# Shaping a nanobody against an Aha1-like domain

## The starting design

The starting design was a 118-residue nanobody, modelled with all three of its binding loops (CDR1, CDR2 and CDR3) against the target, an Activator of Hsp90 ATPase homologue 1/2-like C-terminal domain-containing protein from an unclassified Limnohabitans.

Target sequence: MATHPKSNVIAINRIYDAPLQAVWEAWATPEQISQWWGPRGFTLTVHDRDLRSGGHWHYTMHGPDGTDYENTTQYLDVVPMERLVYDHGGHKDRPPLFRVTVQFNELQGLTEMTMEMAFASAEIAHEMKGHIRQAGGETTWDRLGEFLVKKTTGQDIF

Starting binder: EVQLVESGGGLVQPGGSLRLSCAASDYTKSALAMGWYRQAPGKGREFVAAISIVLIIEYADSVKGRFTISRDNSKNTVYLQMNSLRAEDTAVYYCAANVHIWSLKYYWGQGTQVTVSS

The two are predicted to dock like this:
């Protein structure tokens, strides 16, 4: 069923030159996600992760200036190779900051990744885009692409 | 840096009501989350209620049905309507706000005293 972008929704679409399983594994495997998650220039320490519906992810992002950013994620729906729904910032006794729906689709040997965040109004969505841009969040998906190239081409030796 | 200013505390009799307000000064964007914590004398700080920019609300069990949290994003202000107040609600109430998409860090207000006494 076709949907149209709405002004209260932030949507990101990326097509990666990698098989669906490789893209899913990049998200699902702790040693893989720690190599690409976060804005360009950040590194990651994973403290604890339980990738299942009802699970969580606790990690620290280390900024290029040496500032540490402790984060948590609450996983609501984990469907291997199909869908991931999570709340960013959610914790016991603490509501999430926003909910992300990630969908993965095979496209002729490539993978389409679609991400959506829905808000109560266009004004809230606009302000959230500003927060994401200020934090460099869009570069995260470029880093995923770079990781996938390294992952899928590093075994081709002639 | 975000500065949080609470108001609305005071002395009230059991069964009474108070409305707390907290505004984020020196910050023009809507906070990603805002909430209230409280600390009674000799006790640790405990969660009361919080509301996210996506309007998801959480309450501590001890206040459900008596307290209502809301927010006005245009004023970057969070409110706590406290009804059916009891002696055990006596505490300093602290406003908290999160403004960093990549961090659990809260900025904290200085607190406002709520005293429920006969």
């Amino acid at each position: 069923m076709a949907t149209h972008p709405k002004s209260n929704v932030i949507a990101i679409n990326r097509i990666y030159d990698a098989p669906l399983q490789a893209v899913w594994e990049a998200w699902a495997t702790p040693e893989q996600i720690s190599q690409w998650w976060g804005p360009r220039g950040f590194t990651l320490t994973v403290h604890d992760r339980d990738l299942r519906s009802g699970g969580h992810w606790h990690y620290t992002m280390h900024g290029p200036d040496g500032t540490d950013y402790e984060n948590t994620t609450q996983y609501l729906d984990v469907v291997p190779m199909e869908r991931l729904v999570y709340d960013h910032g959610g914790h016991k006794d603490r509501p999430p900051l926003f909910r992300v729906t990630v969908q993965f689709n095979e496209l002729q040997g490539l993978t389409e990744m679609t991400m959506e965040m829905a808000f109560a109004s266009a004004e809230i969505a606009h302000e959230m885009k500003g927060h994401i841009r200020q934090a460099g969040g869009e570069t995260t998906w470029d880093r995923l692409g770079e990781f996938l190239v390294k992952k899928t081409t590093g075994q081709d030796i002639f | 840096e975000v500065q949080l200013v609470e108001s609305g505390g005071g002395l009230v009799q059991p069964g009474g009501s108070l409305r707390l307000s907290c505004a984020a000064s020196d910050y023009t964007k809507s906070a990603l989350a805002m909430g209230w914590y409280r600390q009674a004398p000799g006790k640790g700080r405990e969660f009361v209620a919080a509301i996210s920019i996506v309007l998801i609300i959480e309450y501590a069990d001890s206040v459900k049905g008596r307290f209502t949290i809301s927010r006005d994003n245009s004023k970057n202000t969070v409110y706590l309507q406290m009804n059916s107040l009891r002696a055990e609600d006596t505490a300093v109430y602290y406003c908290a706000a999160n403004v960093h998409i990549w961090s659990l860090k809260y900025y904290w207000g200085q607190g406002t005293q709520v005293t429920v006494s006969s």

Every structure and outcome here was computed, and nothing was measured. Residues are numbered sequentially along each chain, without an antibody numbering scheme.

CDR1 lay against the target helix carrying Glu127, Met128 and His131. CDR2 covered the target's Pro95 and Pro96 and reached Phe119 and Ile124. CDR3 made backbone hydrogen bonds to the target's Glu70, Asn71 and His88, and set its Trp102 among the target's Pro39, Met61 and His88. Each variant was built on the running best, initially this design, and compared with it.

## S30T

With S30T introduced, predicted affinity held steady. The binder's Ser30, in CDR1, hydrogen bonded to the target's Glu127 through its side chain, and to Glu127 and His131 through its backbone. Threonine, which retains a hydroxyl, kept these bonds and added packing on Glu127 to no evident benefit. Serine stayed.

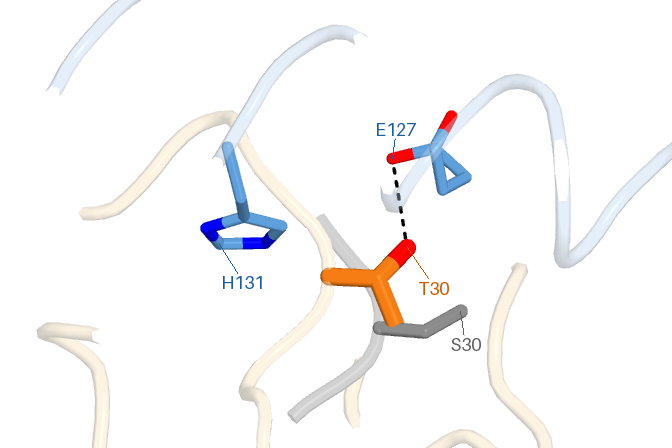
S30T beside the target's Glu127 and His131, with the old side chain gray, the new one orange and target residues blue. Each close-up shows one of several predicted models, with close polar atoms joined by dashes; some don't hold up in repeat predictions, and the text doesn't count them.

## A33V+E58K

The prediction placed A33V+E58K above the running best. In CDR1, Ala33 had only grazed the target's Leu97, whereas valine packed on the target's Pro95. In CDR2, Glu58 had rested on Pro95; lysine kept that contact, lay along the target's Arg94 and hydrogen bonded to the backbone of His91 and Arg94. Fuller coverage of this target loop may explain the gain, though neither replacement can be credited alone. Both were carried forward.

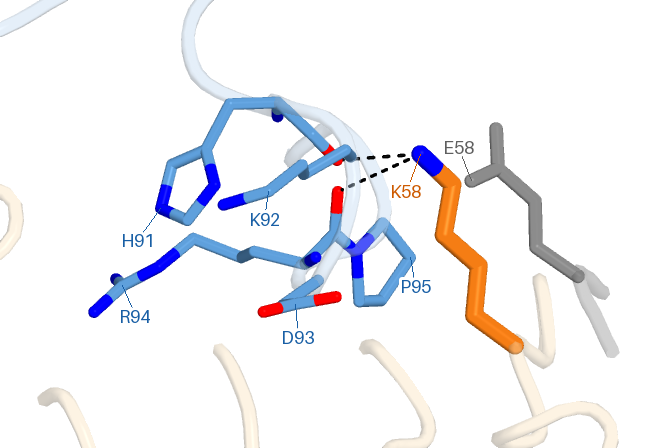
E58K with the target loop from His91 to Pro95.

## N98D+W102M

N98D+W102M, both within CDR3, was predicted to disfavor binding. The binder's Asn98 had lain at the fringe of the target's Arg94, and aspartate formed a salt bridge there. Methionine at 102 kept the target's Met61 and Tyr69 and reached Phe42 and Ala135, but gave up tryptophan's contacts with Trp37, Pro39, His88 and Gly137 and its backbone bond to Asn71. A flexible chain may fill this pocket less well than a flat ring, although the aspartate could share the blame. Neither was kept.

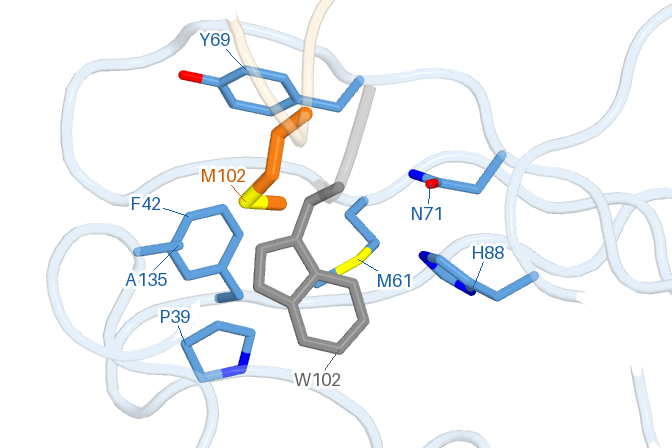
W102M among target residues including Pro39, Phe42, Met61, Tyr69 and His88.

## W102F

Once W102F was in the sequence, expected affinity was essentially unchanged. The smaller ring lost the target's Trp37 and Tyr69 but still packed on Pro39, Met61, His88 and Gly137, added Ala135, and preserved the backbone bond to Asn71. This suggested that either aromatic ring could fill the core of the pocket. Tryptophan was retained.

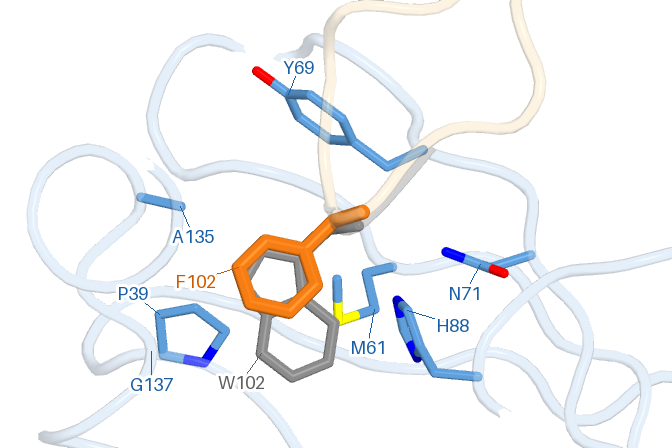
W102F amid the target's Pro39, Met61, Asn71, His88 and Gly137.

## I101V

With I101V in CDR3, computed affinity stayed about the same. Valine, one carbon shorter than isoleucine, no longer reached the target's Leu97 or Ala135. It still packed on His131 and Ile132 and held the backbone bonds to Asn71 and His88, so the outlying contacts appeared dispensable. The running best kept isoleucine.

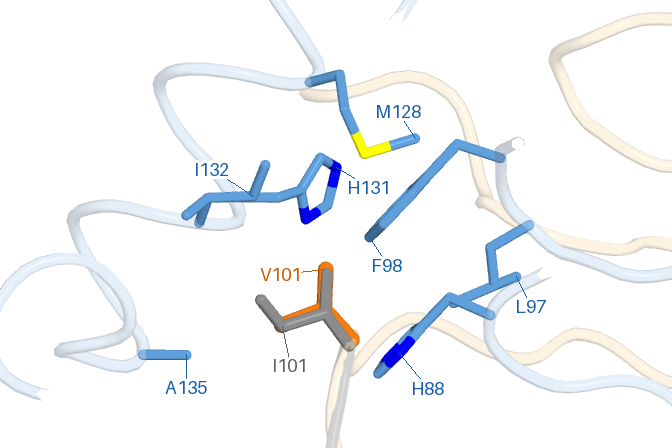
I101V near the target's His88, Leu97, His131, Ile132 and Ala135.

## V54Y

Modelling put V54Y far below the running best. The binder's Val54, in CDR2, packed on the target's Phe119, and tyrosine extended this to Leu97 and Ile124. Meanwhile the binder's Ser30 lost its side-chain bond to the target's Glu127, and the binder's Ile53 lost its packing there. The bulky ring probably shifted the neighboring loops, a reminder that a residue can gain contacts at the expense of the whole interface. It was discarded.

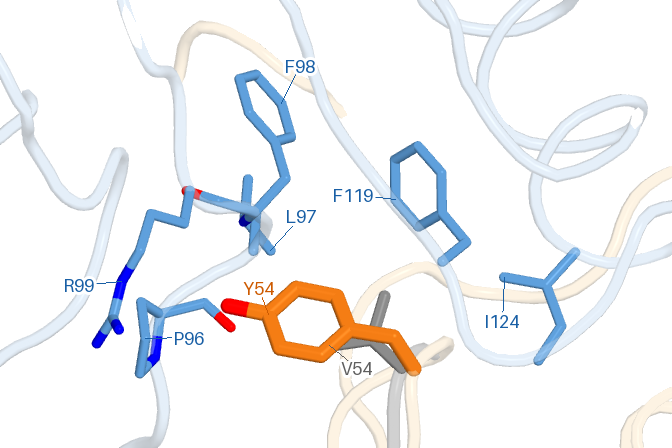
V54Y beside the target's Leu97, Phe119 and Ile124.

## Y27K

Y27K, within CDR1, had a neutral influence on predicted binding. Tyr27 had leaned on the target's His131, while lysine found no lasting partner. Other binder residues also covered His131, which may be why the ring could be spared. The replacement was not adopted.

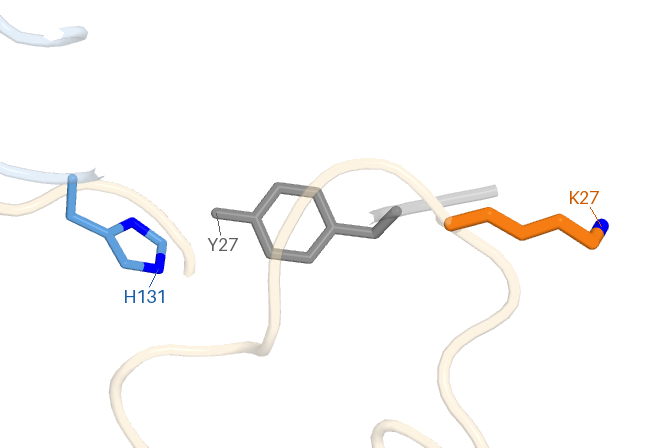
Y27K and the target's His131.

## T28I+L32H

Once T28I+L32H was in CDR1, the predicted outcome was far worse, and the binder could no longer be placed reliably on the target. Thr28 had made no persistent contact, but Leu32 had nestled among the target's Leu97, Met128 and His131. Putting a polar ring into that largely hydrophobic patch is the likelier cause, though the pair was never separated and no dependable structure could confirm it. Both were dropped.

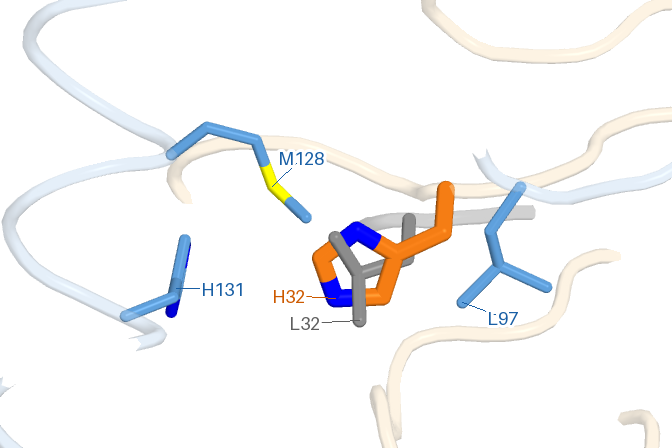
L32H with the target's Leu97, Met128 and His131.

## I53L

With I53L introduced, predicted affinity rose. In the running best, Ile53 of CDR2 packed on the target's Glu127; leucine packed on Met128 instead. Leucine has the same mass but branches farther from the backbone, and this shape may have suited the helix surface better, with methionine offering a more hydrophobic partner. This variant became the running best.

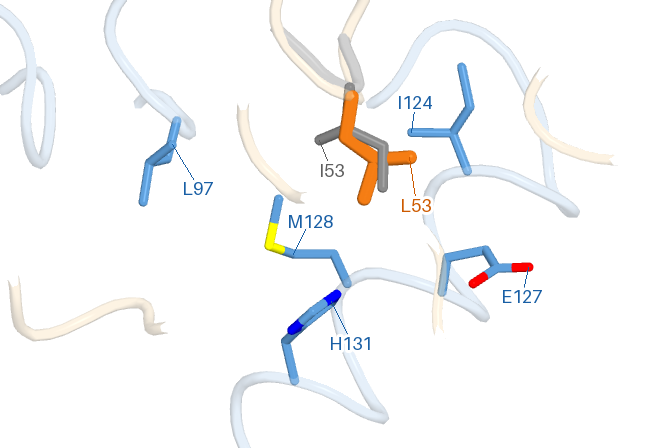
I53L against the target's Ile124, Glu127 and Met128.

## K58Q+W102F

The prediction ranked K58Q+W102F below the running best. Glutamine at 58 packed on the target's Asp93, Arg94 and Pro95 and kept a bond to the Arg94 backbone, but lacked lysine's bonds to His91 and Lys92. Phenylalanine at 102 again gave up the target's Trp37 and Tyr69, along with Gly38, and the binder's Asn98 lost its hold on Arg94. W102F alone had been neutral in an earlier background, so the cost may have come from glutamine or from the combination. Neither was carried forward.

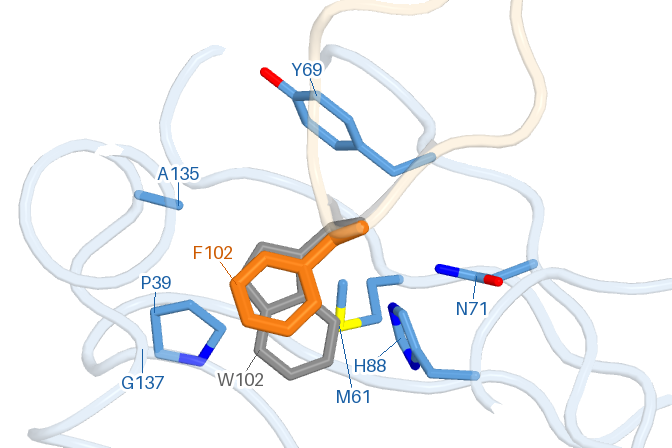
W102F surrounded by the target's Pro39, Met61, Tyr69, His88 and Ala135.

## K58Y

K58Y, within CDR2, was computed to have little influence on binding. Tyrosine made none of lysine's hydrogen bonds to the target backbone, yet lay across Asp93, Arg94 and Pro95. Either those bonds contributed little or the ring's packing made up for them. Lysine remained.

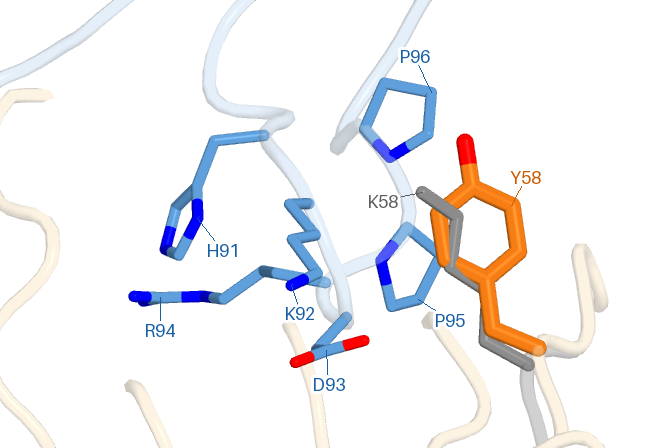
K58Y over the target's Asp93, Arg94 and Pro95.

## K58V

Once K58V was in the sequence, expected affinity was likewise unchanged. Valine packed on the target's Asp93 and Pro95, without lysine's hydrogen bonds or its contact with Arg94. Position 58 therefore seemed to require neither a positive charge nor a long side chain, and the contacts did not explain why the glutamine-containing variant had fared worse. The running best stood.

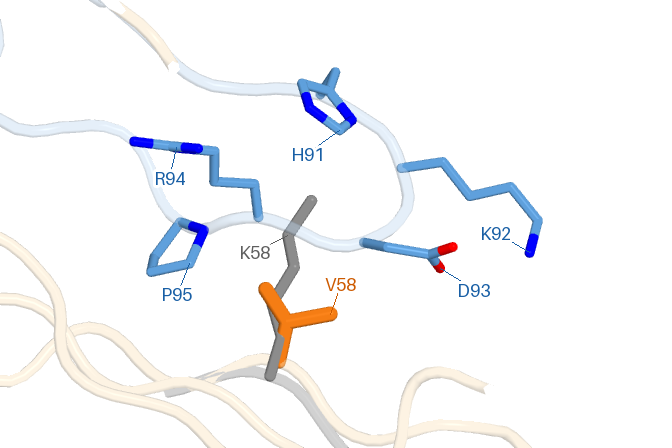
K58V next to the target's Asp93, Arg94 and Pro95.

## S30T+N98E

With S30T+N98E introduced, modelled affinity fell. Threonine at 30 kept its side-chain bond to the target's Glu127 but lost the backbone one. Glutamate at 98 replaced asparagine's hydrogen bond and packing on the target's Arg94 with a salt bridge, and the binder's Ile101 slipped off the target's His131.

S30T had been neutral in the starting design, so suspicion fell on the glutamate, though it was not tested alone. Burying a charge costs favorable interactions with water, which a salt bridge does not always repay. The pair was set aside.

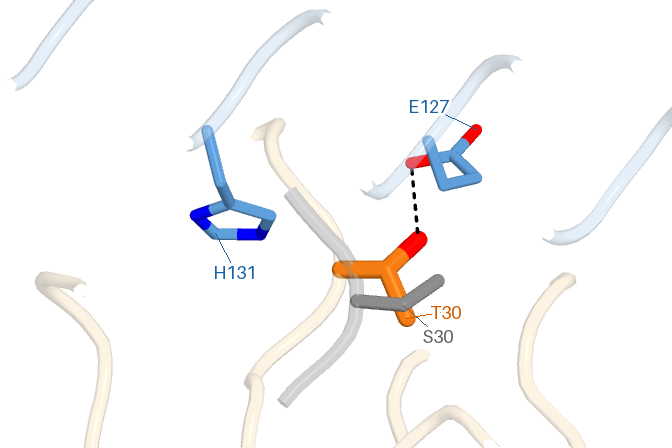
S30T facing the target's Glu127 and His131.

## K29F+W102F

K29F+W102F came out level with the running best in the prediction. In CDR1, Lys29 had packed on the target's Gly130 and His131 and hydrogen bonded to Gln134. Phenylalanine traded that bond for packing on Glu127, while Phe102 sat in its pocket as before. Both positions apparently tolerated the exchange, unless opposing effects cancelled. Neither replacement was kept.

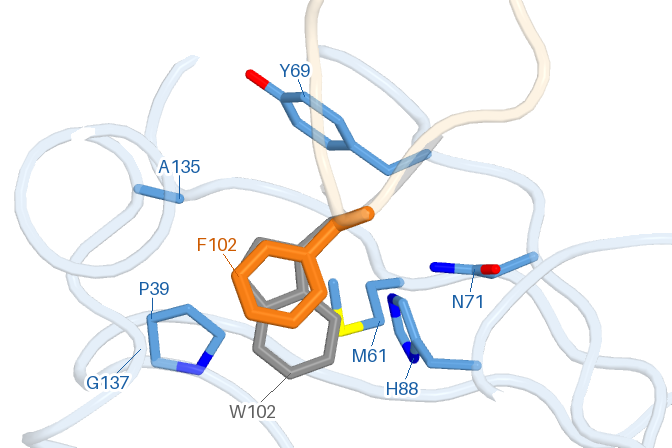
W102F in the target pocket lined by Pro39, Met61, His88, Ala135 and Gly137.

## A50G+I101T

A50G+I101T was predicted to disfavor binding strongly. Without its methyl group, position 50 in CDR2 all but lost the target's Pro95. Threonine at 101 kept the target's His88 and His131 and gained Phe98, but lost Leu97, Ile132, Ala135 and the backbone bond to Asn71. The binder's Trp102 also parted from the target's Met61.

Valine, similar in shape to threonine, had been tolerated at 101, so a hydroxyl may be unwelcome in this hydrophobic spot. The glycine could also have been responsible. Both were discarded.

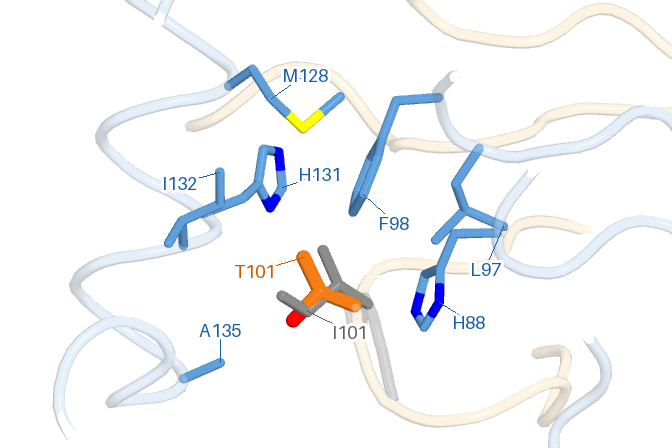
I101T among the target's His88, Phe98, His131 and Ile132.

## I51V+S52R

Once I51V+S52R was in CDR2, the predicted outcome was far worse, with no trustworthy binding arrangement. Ile51 had only brushed the target's Pro95, whereas Ser52 had sat directly against it. A long, charged arginine probably could not fit where serine had, but this remained an inference, and the valine was not ruled out. Neither was retained.

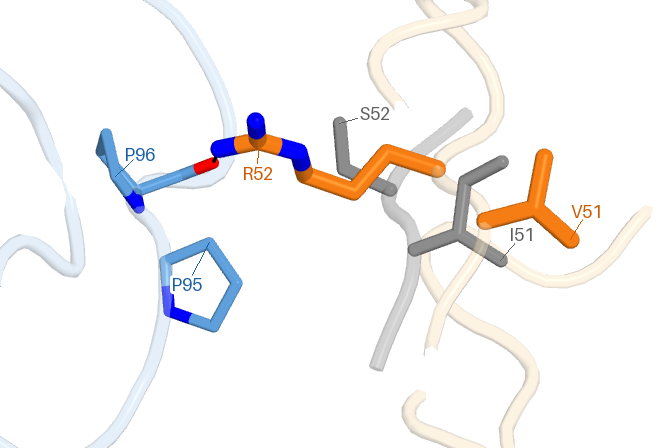
I51V+S52R with the target's Pro95 and Pro96.

## V54S

With V54S introduced, predicted affinity increased. The binder's Val54 had packed on the target's Phe119, and serine exchanged that contact for a hydrogen bond to the backbone of the target's Leu97. Taken with the tyrosine variant, this suggested a tight space better served by a small polar side chain than by more bulk. The replacement was kept.

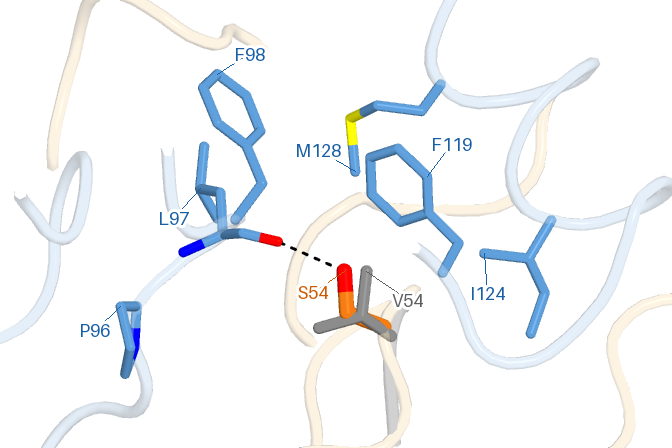
V54S near the target's Pro96, Leu97, Phe98 and Phe119.

## What this target wants from a binder

The best design overall carried A33V+I53L+V54S+E58K. Its modelled interface was confident, and it was predicted to bind far better than the starting design.

Final binder: EVQLVESGGGLVQPGGSLRLSCAASDYTKSALVMGWYRQAPGKGREFVAAISLSLIIKYADSVKGRFTISRDNSKNTVYLQMNSLRAEDTAVYYCAANVHIWSLKYYWGQGTQVTVSS

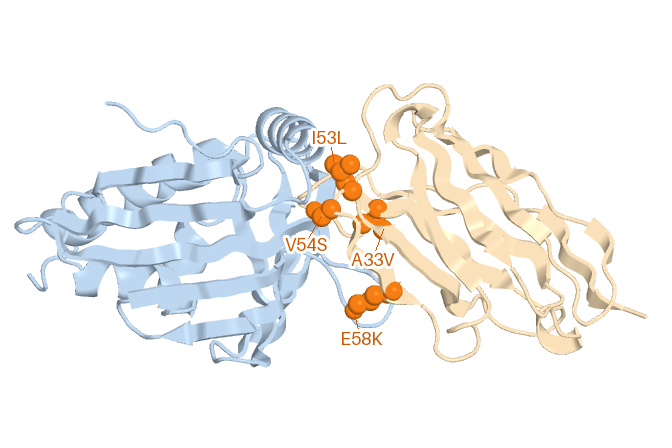
The whole final complex, with the target pale blue, the binder pale orange and side chains that differ from the start as orange spheres.

The predictions favored hydrophobic side chains along the target helix: leucine at binder positions 32 and 53 against Met128, and isoleucine or valine at 101 against His131 and Ile132. They favored an aromatic ring at 102 in the pocket around the target's Pro39, Met61 and His88, with the CDR3 backbone bonded to Glu70, Asn71 and His88.

Around the target's Pro95, the favored designs had compact binder residues, namely Val33, Ala50 and Ser52, while position 58 accepted lysine, tyrosine or valine. Serine at 54 suited the backbone of the target's Leu97, serine or threonine at 30 suited Glu127, and positions 27 and 29 appeared permissive.

The predictions argued most directly against a bulky ring at 54. On the less certain evidence of paired replacements, they also disfavored polar residues at 32 and 101, glycine at 50, arginine at 52, glutamine at 58, methionine at 102, and an acidic residue at 98, even when it formed a salt bridge with the target's Arg94.